The surface that the binder covered on DNA-directed RNA polymerase subunit Rpo8, from a Thermoprotei archaeon, consisted of strands and adjoining loops bearing a mix of hydrophobic and charged side chains. The binder was a helical miniprotein of 76 residues. All structures and binding effects here were computed, not measured, and may be mistaken.

Target sequence: MSIRVKCSVKDMQRSYIPNVYIAEMDCGDVRIKMDIHEEVRTFDPGDDVAVVISKEVPSYKEGVDYVATGYVVTFRDLENSRRKMIVSLWGFVVVMEAPSELFTEFSPMDKVYMKISKE

Starting binder: MEERREELIRRIRELVEEADPEELKKMSEKQLEKLYNAFLIALENPRSIDKLLKIMDDDYELLRIIVRFKVKKGIR

Modelled complex:
């Protein structure tokens, strides 16, 4: 079971953690904010990317795609039937804001994989 | 007040290992006060941590640390 969205990388700012950036992505009615370490960063502002969050191991191109594993931490309800899903990738954070129905197959403590591929 | 910032950093590091010194050194006094108070609450009442995440929602740097704590401690 997976979430698949096409995103434009809008911003990349330095985190307080050395060598880590905070990326912001606009995916239409989905918005993503995430930590990414410089050593595994495969995209830049202005790039279009495909983002997958899956409970199963995704196919990917080693050395090309960004892939990480982690867990759903919690959800935060928002107005207009939207939610934020907060994911931890071993201490790095992903916040995905979307219509709540996008997340119906996900629960706190689910193990997930995140893949980001350049388009 | 650099002395207050250094005292807050010291106190936070005594409470939790999840707060990286490099992150703490970049925080304002207000961020450190908020984080310190959040950890005091979370250690006393772990069930409150999801409410603390809501309060931290507009400060990604603080949000990250609270999330790291929740995951490492296995708090549901």
């Amino acid at each position: 079971m997976s979430i698949r969205v096409k995103c434009s990388v809008k911003d990349m700012q330095r985190s307080y953690i050395p060598n880590v950036y905070i990326a912001e992505m606009d995916c239409g009615d989905v918005r993503i904010k995430m930590d990414i370490h410089e050593e595994v960063r495969t995209f830049d502002p202005g790039d279009d990317v495909a983002v997958v969050i899956s409970k199963e191991v995704p196919s990917y191109k080693e050395g090309v795609d960004y892939v990480a594993t982690g867990y759903v931490v919690t959800f935060r309800d928002l107005e207009n039937s939207r939610r934020k899903m907060i994911v931890s990738l071993w201490g790095f954070v992903v916040v995905m804001e979307a219509p709540s129905e996008l997340f119906t197959e996900f629960s706190p403590m689910d193990k997930v994989y995140m893949k980001i591929s350049k388009e | 007040m650099e002395e207050r910032r250094e005292e807050l950093i010291r106190r936070i590091r005594e409470l939790v290992e999840e707060a990286d010194p490099e992150e703490l050194k970049k925080m304002s006094e207000k961020q450190l006060e908020k984080l310190y108070n959040a950890f005091l609450i979370a250690l006393e009442n772990p069930r409150s941590i999801d409410k603390l995440l809501k309060i931290m929602d507009d400060d990604y740097e603080l949000l990250r640390i609270i999330v790291r704590f929740k995951v490492k401690k296995g708090i549901r």

Each binder mutant was made from, and compared with, the best design so far, called the reference.

The mutant K26R with D57T was predicted to be strongly deleterious. Binder Lys26 had hydrogen-bonded to the backbone of target Tyr16, and binder Asp57, in a loop, had formed salt bridges with target Arg76 and Lys84. The mutant could not be placed reliably, perhaps because two separate anchors changed at once.

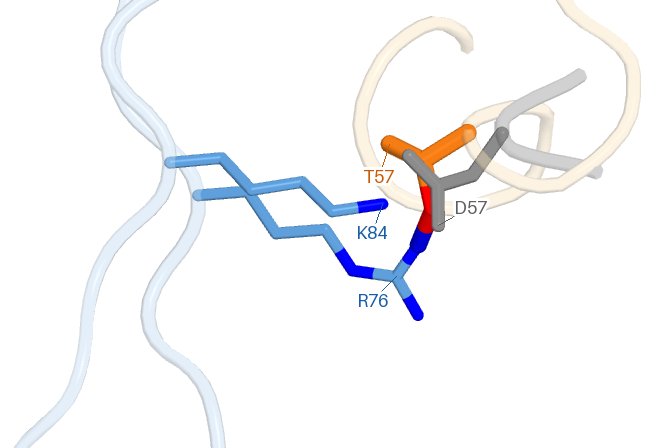
D57T beside target Arg76 and Lys84, with the old side chain gray, the new one orange and target residues blue. Throughout, dashed lines are the polar contacts of just the one model drawn; the text follows the consensus of the predictions, so the two can differ.

D57R with R64F was heavily disfavored by the calculation, and no dependable complex emerged. The first mutation brought a positive charge toward target Arg76 and Lys84, while the second removed the salt bridge from binder helix 5 to target Asp35. Either could have spoiled the charge pairing.

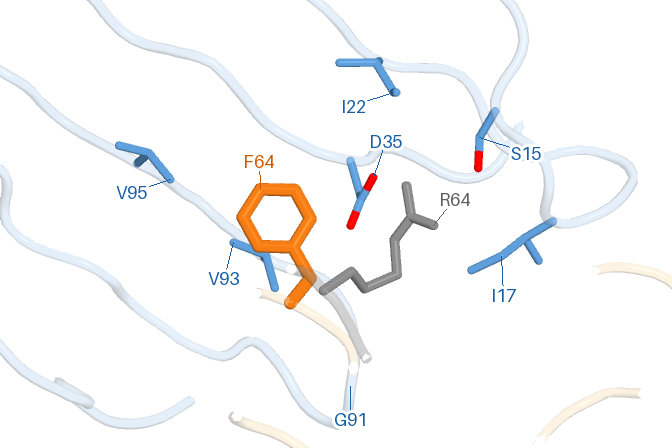
R64F laid onto the earlier pose, near target Ser15, Ile17, Asp35 and Val93.

L40K with Y60H was predicted to be beneficial and became the reference. In helix 5, binder Tyr60 had hydrogen-bonded to the backbone of target Asp35 and Val93. The smaller histidine kept the packing against target Ile22, Lys33 and Val93 and hydrogen-bonded to Asp35, so a compact polar ring may suit this partly acidic site. Binder position 40 made no lasting contact before or after, but its contribution could not be separated.

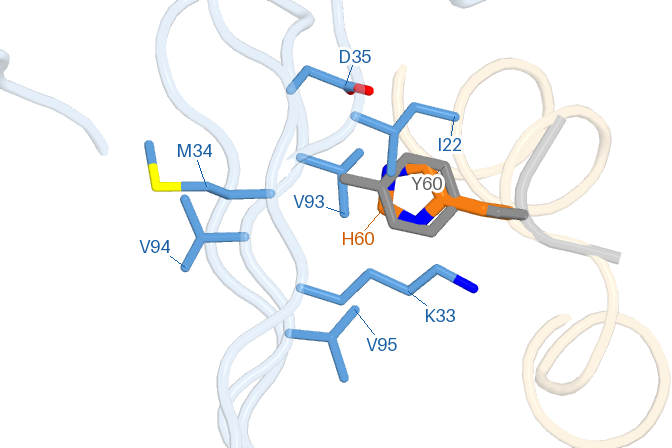
Y60H among target Ile22, Lys33, Asp35 and Val93.

For H60F with E61D, the prediction was strongly deleterious, with no reliable binding mode. Phenylalanine could not reproduce histidine's hydrogen bond to target Asp35. Binder Glu61 had hydrogen-bonded to the backbone of target Tyr16, which the shorter aspartate might not reach.

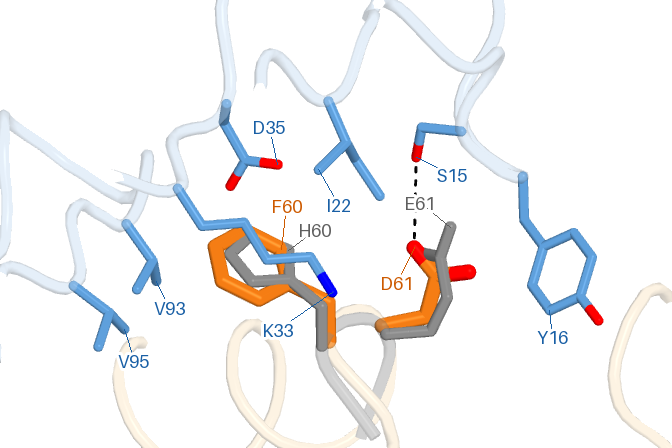
H60F and E61D near target Ser15, Tyr16, Lys33 and Asp35.

E22S with Q31A was sharply disfavored by the calculation. Binder Glu22 had only grazed the target, whereas Gln31, in binder helix 3, had packed against and hydrogen-bonded to target Tyr16. Neither replacement held a contact, and binder Asp57 lost its salt bridge to target Lys84. New backbone hydrogen bonds to target Arg76 apparently did not compensate.

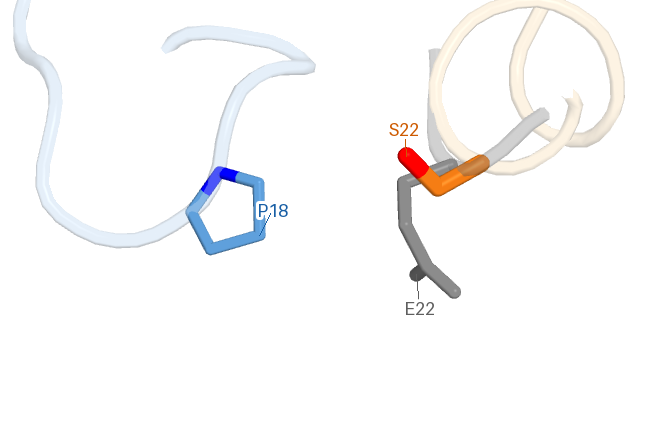
E22S beside target Pro18.

Together, K26F and E61L were predicted to be highly deleterious, leaving the binder's placement uncertain. Both original side chains had hydrogen-bonded to the backbone of target Tyr16. Hydrophobic side chains cannot satisfy a loop's exposed peptide groups, a plausible reason for the result.

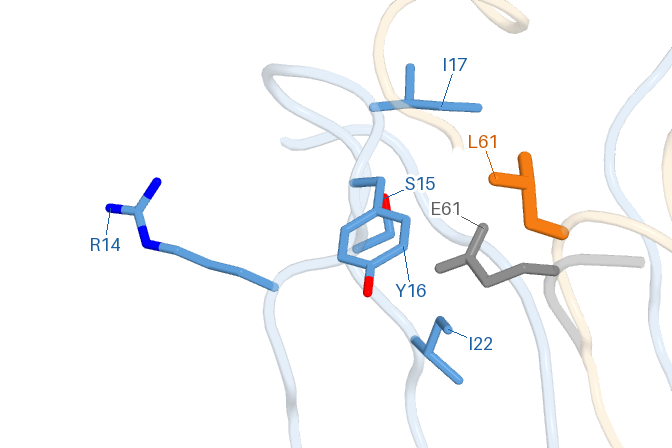
E61L near target Ser15, Tyr16 and Ile17.

The pairing of E23V and H60R was strongly disfavored and gave no trustworthy complex. Glu23, in binder helix 2, had rested against target Tyr16 and Ile17. Valine is shorter and less suited to helices, and arginine, although complementary in charge to target Asp35, may have been too long for histidine's site.

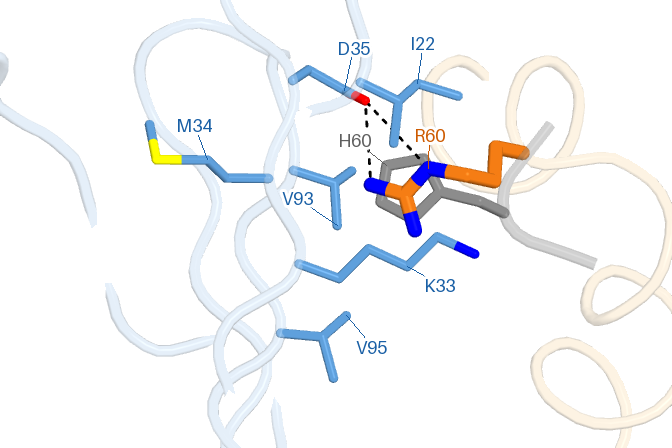
H60R among target Ile22, Lys33, Asp35 and Val93.

H60W with E61H was predicted to be severely deleterious. With no convincing pose to inspect, the explanation remained tentative: tryptophan may have crowded target Ile22, Lys33 and Val93, while histidine may have failed to replace binder Glu61 at the backbone of target Tyr16.

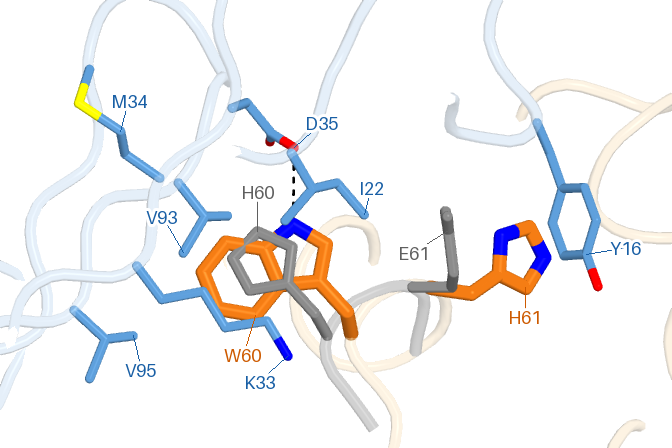
H60W and E61H near target Tyr16, Ile22, Lys33 and Asp35.

When H60V was combined with L63Y, the calculation strongly disfavored the mutant and could not settle its position. Valine offered neither a ring nor a side-chain hydrogen bond to target Asp35. Binder Leu63 had only brushed target Ile86, Val93 and Val95, but a larger, more polar tyrosine may have fitted that patch poorly.

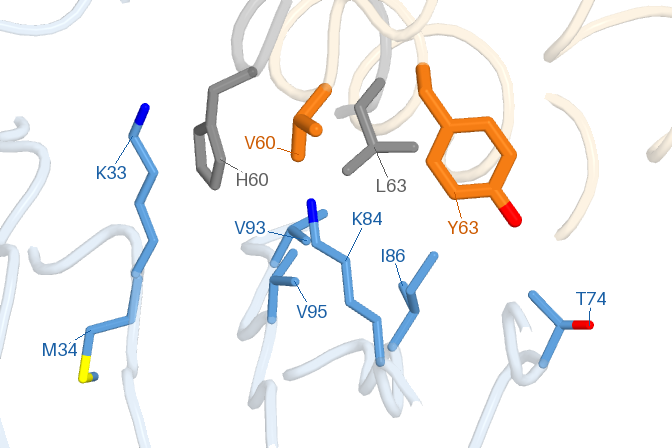
H60V and L63Y laid onto the earlier pose, near target Lys33, Ile86, Val93 and Val95.

D57V with V71M was favored by the calculation, and both mutations were carried forward. Binder Val57 gave up two salt bridges and instead packed against target Lys84, Ile86 and Val95. In binder helix 5, Val71 had scarcely reached target Val73 and Ser88, whereas the longer methionine lay against target Tyr71 and Met109. Binder helix 4 also gained contacts along target Thr74 to Arg76, although binder Arg64 lost its hydrogen bond to target Ser15. Added hydrophobic packing plausibly outweighed the lost polar contacts, but neither mutation was tested alone.

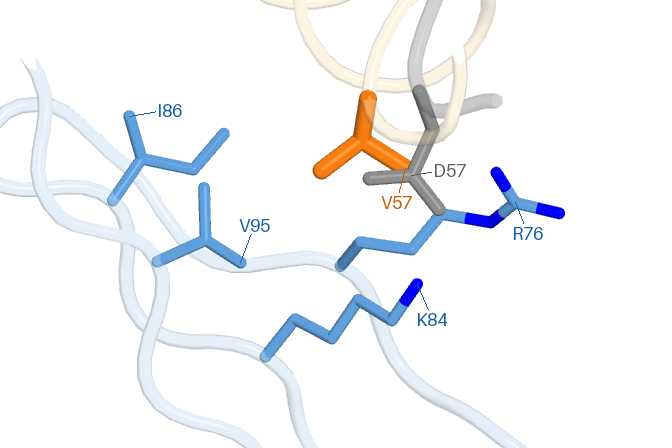
D57V beside target Arg76, Lys84, Ile86 and Val95.

E23D with L63K was predicted to be strongly deleterious, and no credible bound arrangement was found. Binder Leu63 now packed against target Ile86 and Val93, where lysine would probably bury a charge. Aspartate also shortened the binder's reach toward target Tyr16 and Ile17.

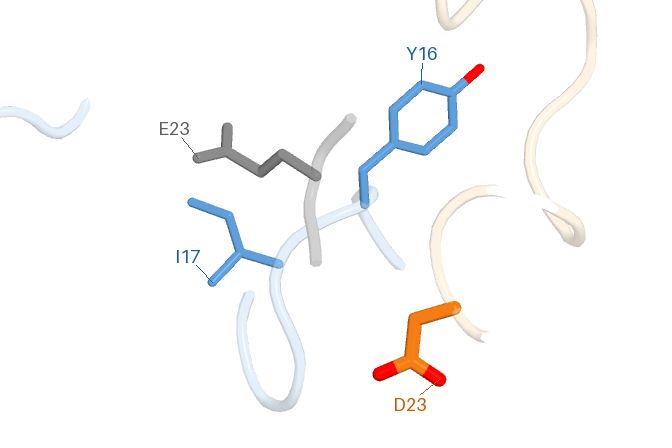
E23D laid onto the earlier pose, beside target Tyr16 and Ile17.

H60Y with M71V, which restored two starting residues, was heavily disfavored by the calculation. Binder Tyr60 touched more target residues than histidine had and regained its hydrogen bonds to the target backbone, while binder Val71 kept target Tyr71 but lost Met109. These contacts did not readily explain so large a drop, and showed that touching more residues need not improve a design.

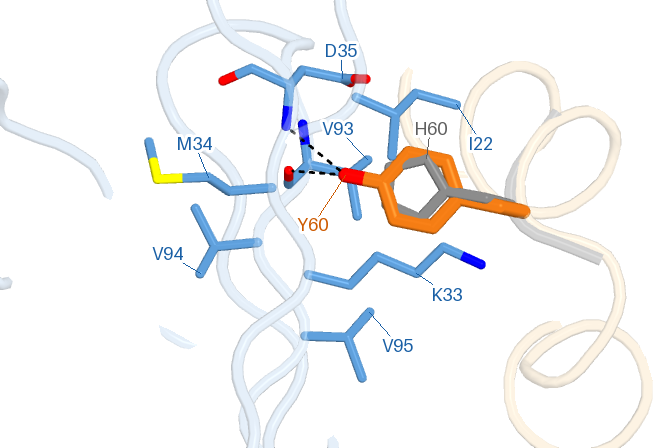
H60Y among target Ile22, Lys33, Met34, Asp35 and Val93.

For K54W with E61L, the predicted effect was highly deleterious. Tryptophan in binder helix 4 spread across target Thr74, Phe75, Arg76, Lys84 and Ile86, but lacked the earlier backbone hydrogen bond to Arg76. Binder Leu61 met target Ile17 instead of Ser15 and Tyr16, and binder Glu23, Met27 and Gln31 all lost interactions with that tyrosine. Broader packing on the strands apparently could not offset a loosened hold on the loop.

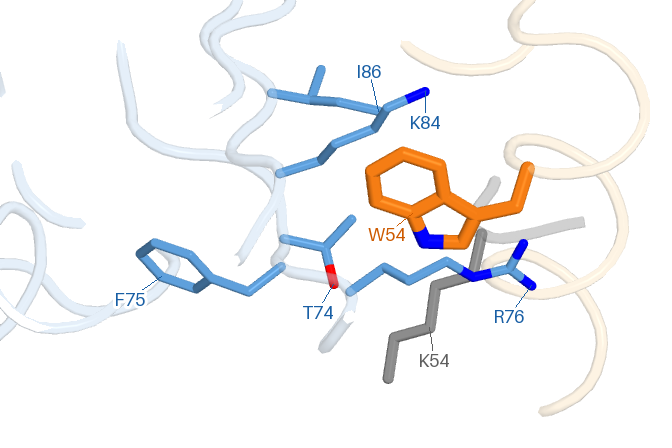
K54W against target Thr74, Phe75, Arg76, Lys84 and Ile86.

M27K with H60V was strongly disfavored and yielded no well-defined complex. Met27, in a binder loop, had lain against target Tyr16, and lysine may have been a poorer packing partner. Valine again removed the ring that hydrogen-bonded to target Asp35.

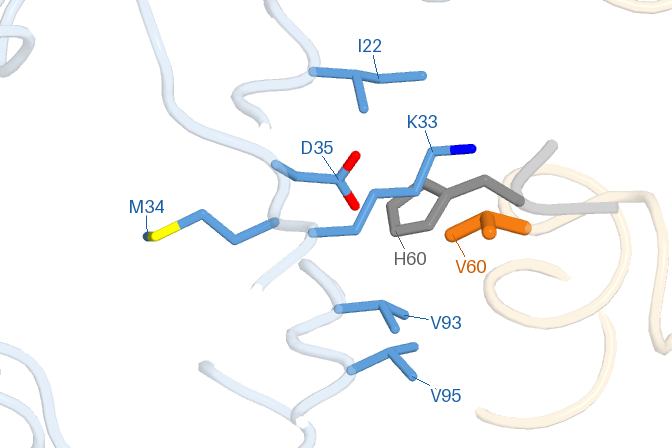
H60V laid onto the earlier pose, near target Ile22, Lys33, Asp35 and Val93.

K30R with K54R was predicted to be beneficial, making this mutant the reference. Binder Arg54 kept lysine's packing against target Phe75 and Arg76 and its backbone hydrogen bond to Arg76. It added hydrogen bonds to target Thr74 and the Phe75 backbone, and binder Asp50 came to rest on that threonine. Arginine's several donors probably suited this strand, although an indirect effect of binder Arg30, which held no target contact, could not be excluded.

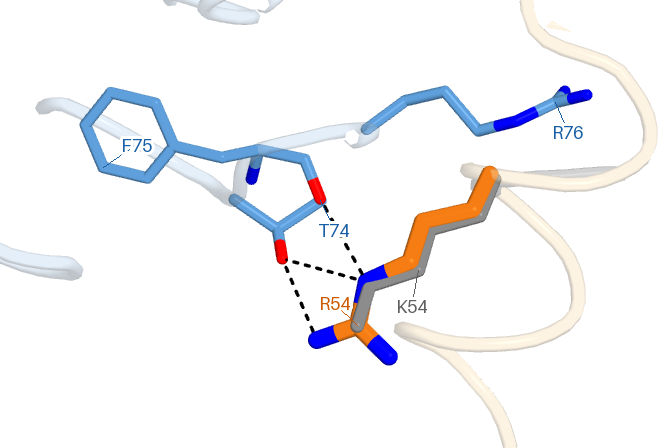
K54R beside target Thr74, Phe75 and Arg76.

D50F with M71L was sharply disfavored by the calculation. Binder Phe50 lost aspartate's contact with target Thr74, and binder Leu71 left target Tyr71 and merely skimmed Ser88. Binder Arg54 also lost its hydrogen bond to the backbone of target Phe75. Shape and reach seemed to matter more than hydrophobicity alone.

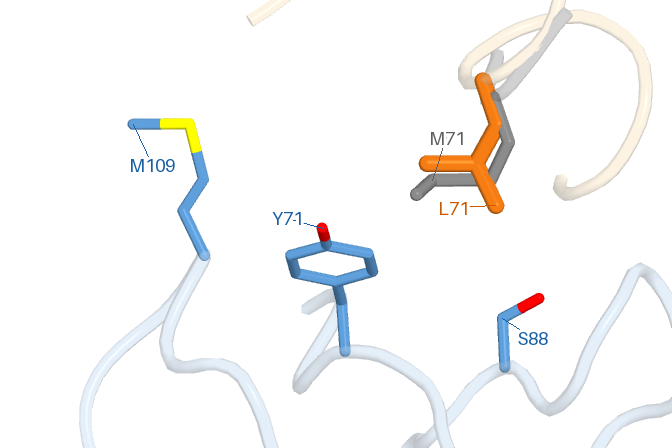
M71L near target Tyr71, Ser88 and Met109.

K34R with L62V was predicted to be roughly neutral, so the reference stood. Neither binder position engaged the target steadily before or after, and the loss of packing between binder Leu63 and target Ile86 had little apparent cost.

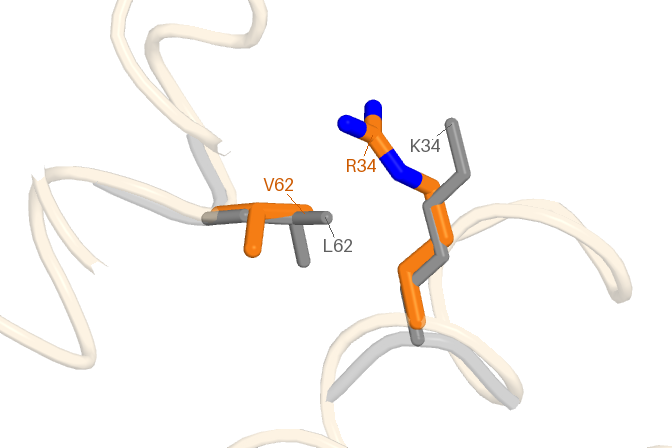
K34R and L62V, with no target residue close enough to be drawn.

The best design therefore carried K30R, L40K, K54R, D57V, Y60H and V71M, and the calculation strongly favored it over the start.

Final binder: MEERREELIRRIRELVEEADPEELKKMSERQLEKLYNAFKIALENPRSIDKLLRIMVDDHELLRIIVRFKMKKGIR

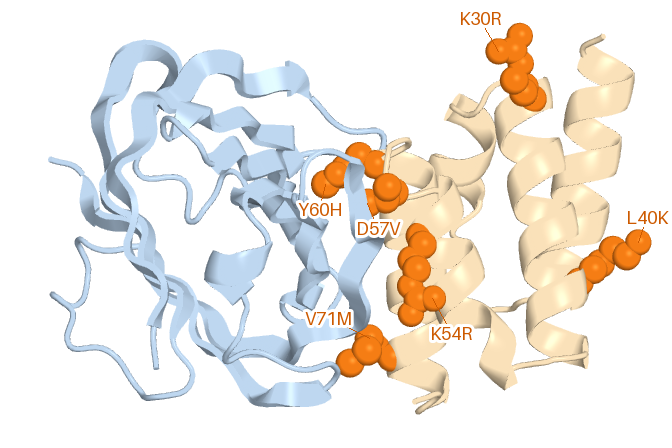
The whole final complex, with the target pale blue, the binder pale orange and side chains that differ from the start as orange spheres.

Overall, the predictions favored a binder that held both the target's Tyr16 loop and its strands, although paired mutations left each preference an inference. At the loop, they favored hydrogen bonds from binder Lys26, Gln31 and Glu61, supported by packing from Glu23 and Met27. Around target Asp35, they favored a compact polar ring at binder position 60 and a salt bridge from binder Arg64. The hydrophobic patch of target Ile86, Val93 and Val95 suited the modest aliphatic side chains of binder Val57, Leu63 and Val67. Target Tyr71 suited the long, flexible binder Met71, and the target strand from Thr74 to Arg76 suited the donors of binder Arg54. The predictions disfavored mutants that stripped hydrogen bonds from the loop, replaced binder His60 or Met71, or put a charge or a bulky ring at binder position 63.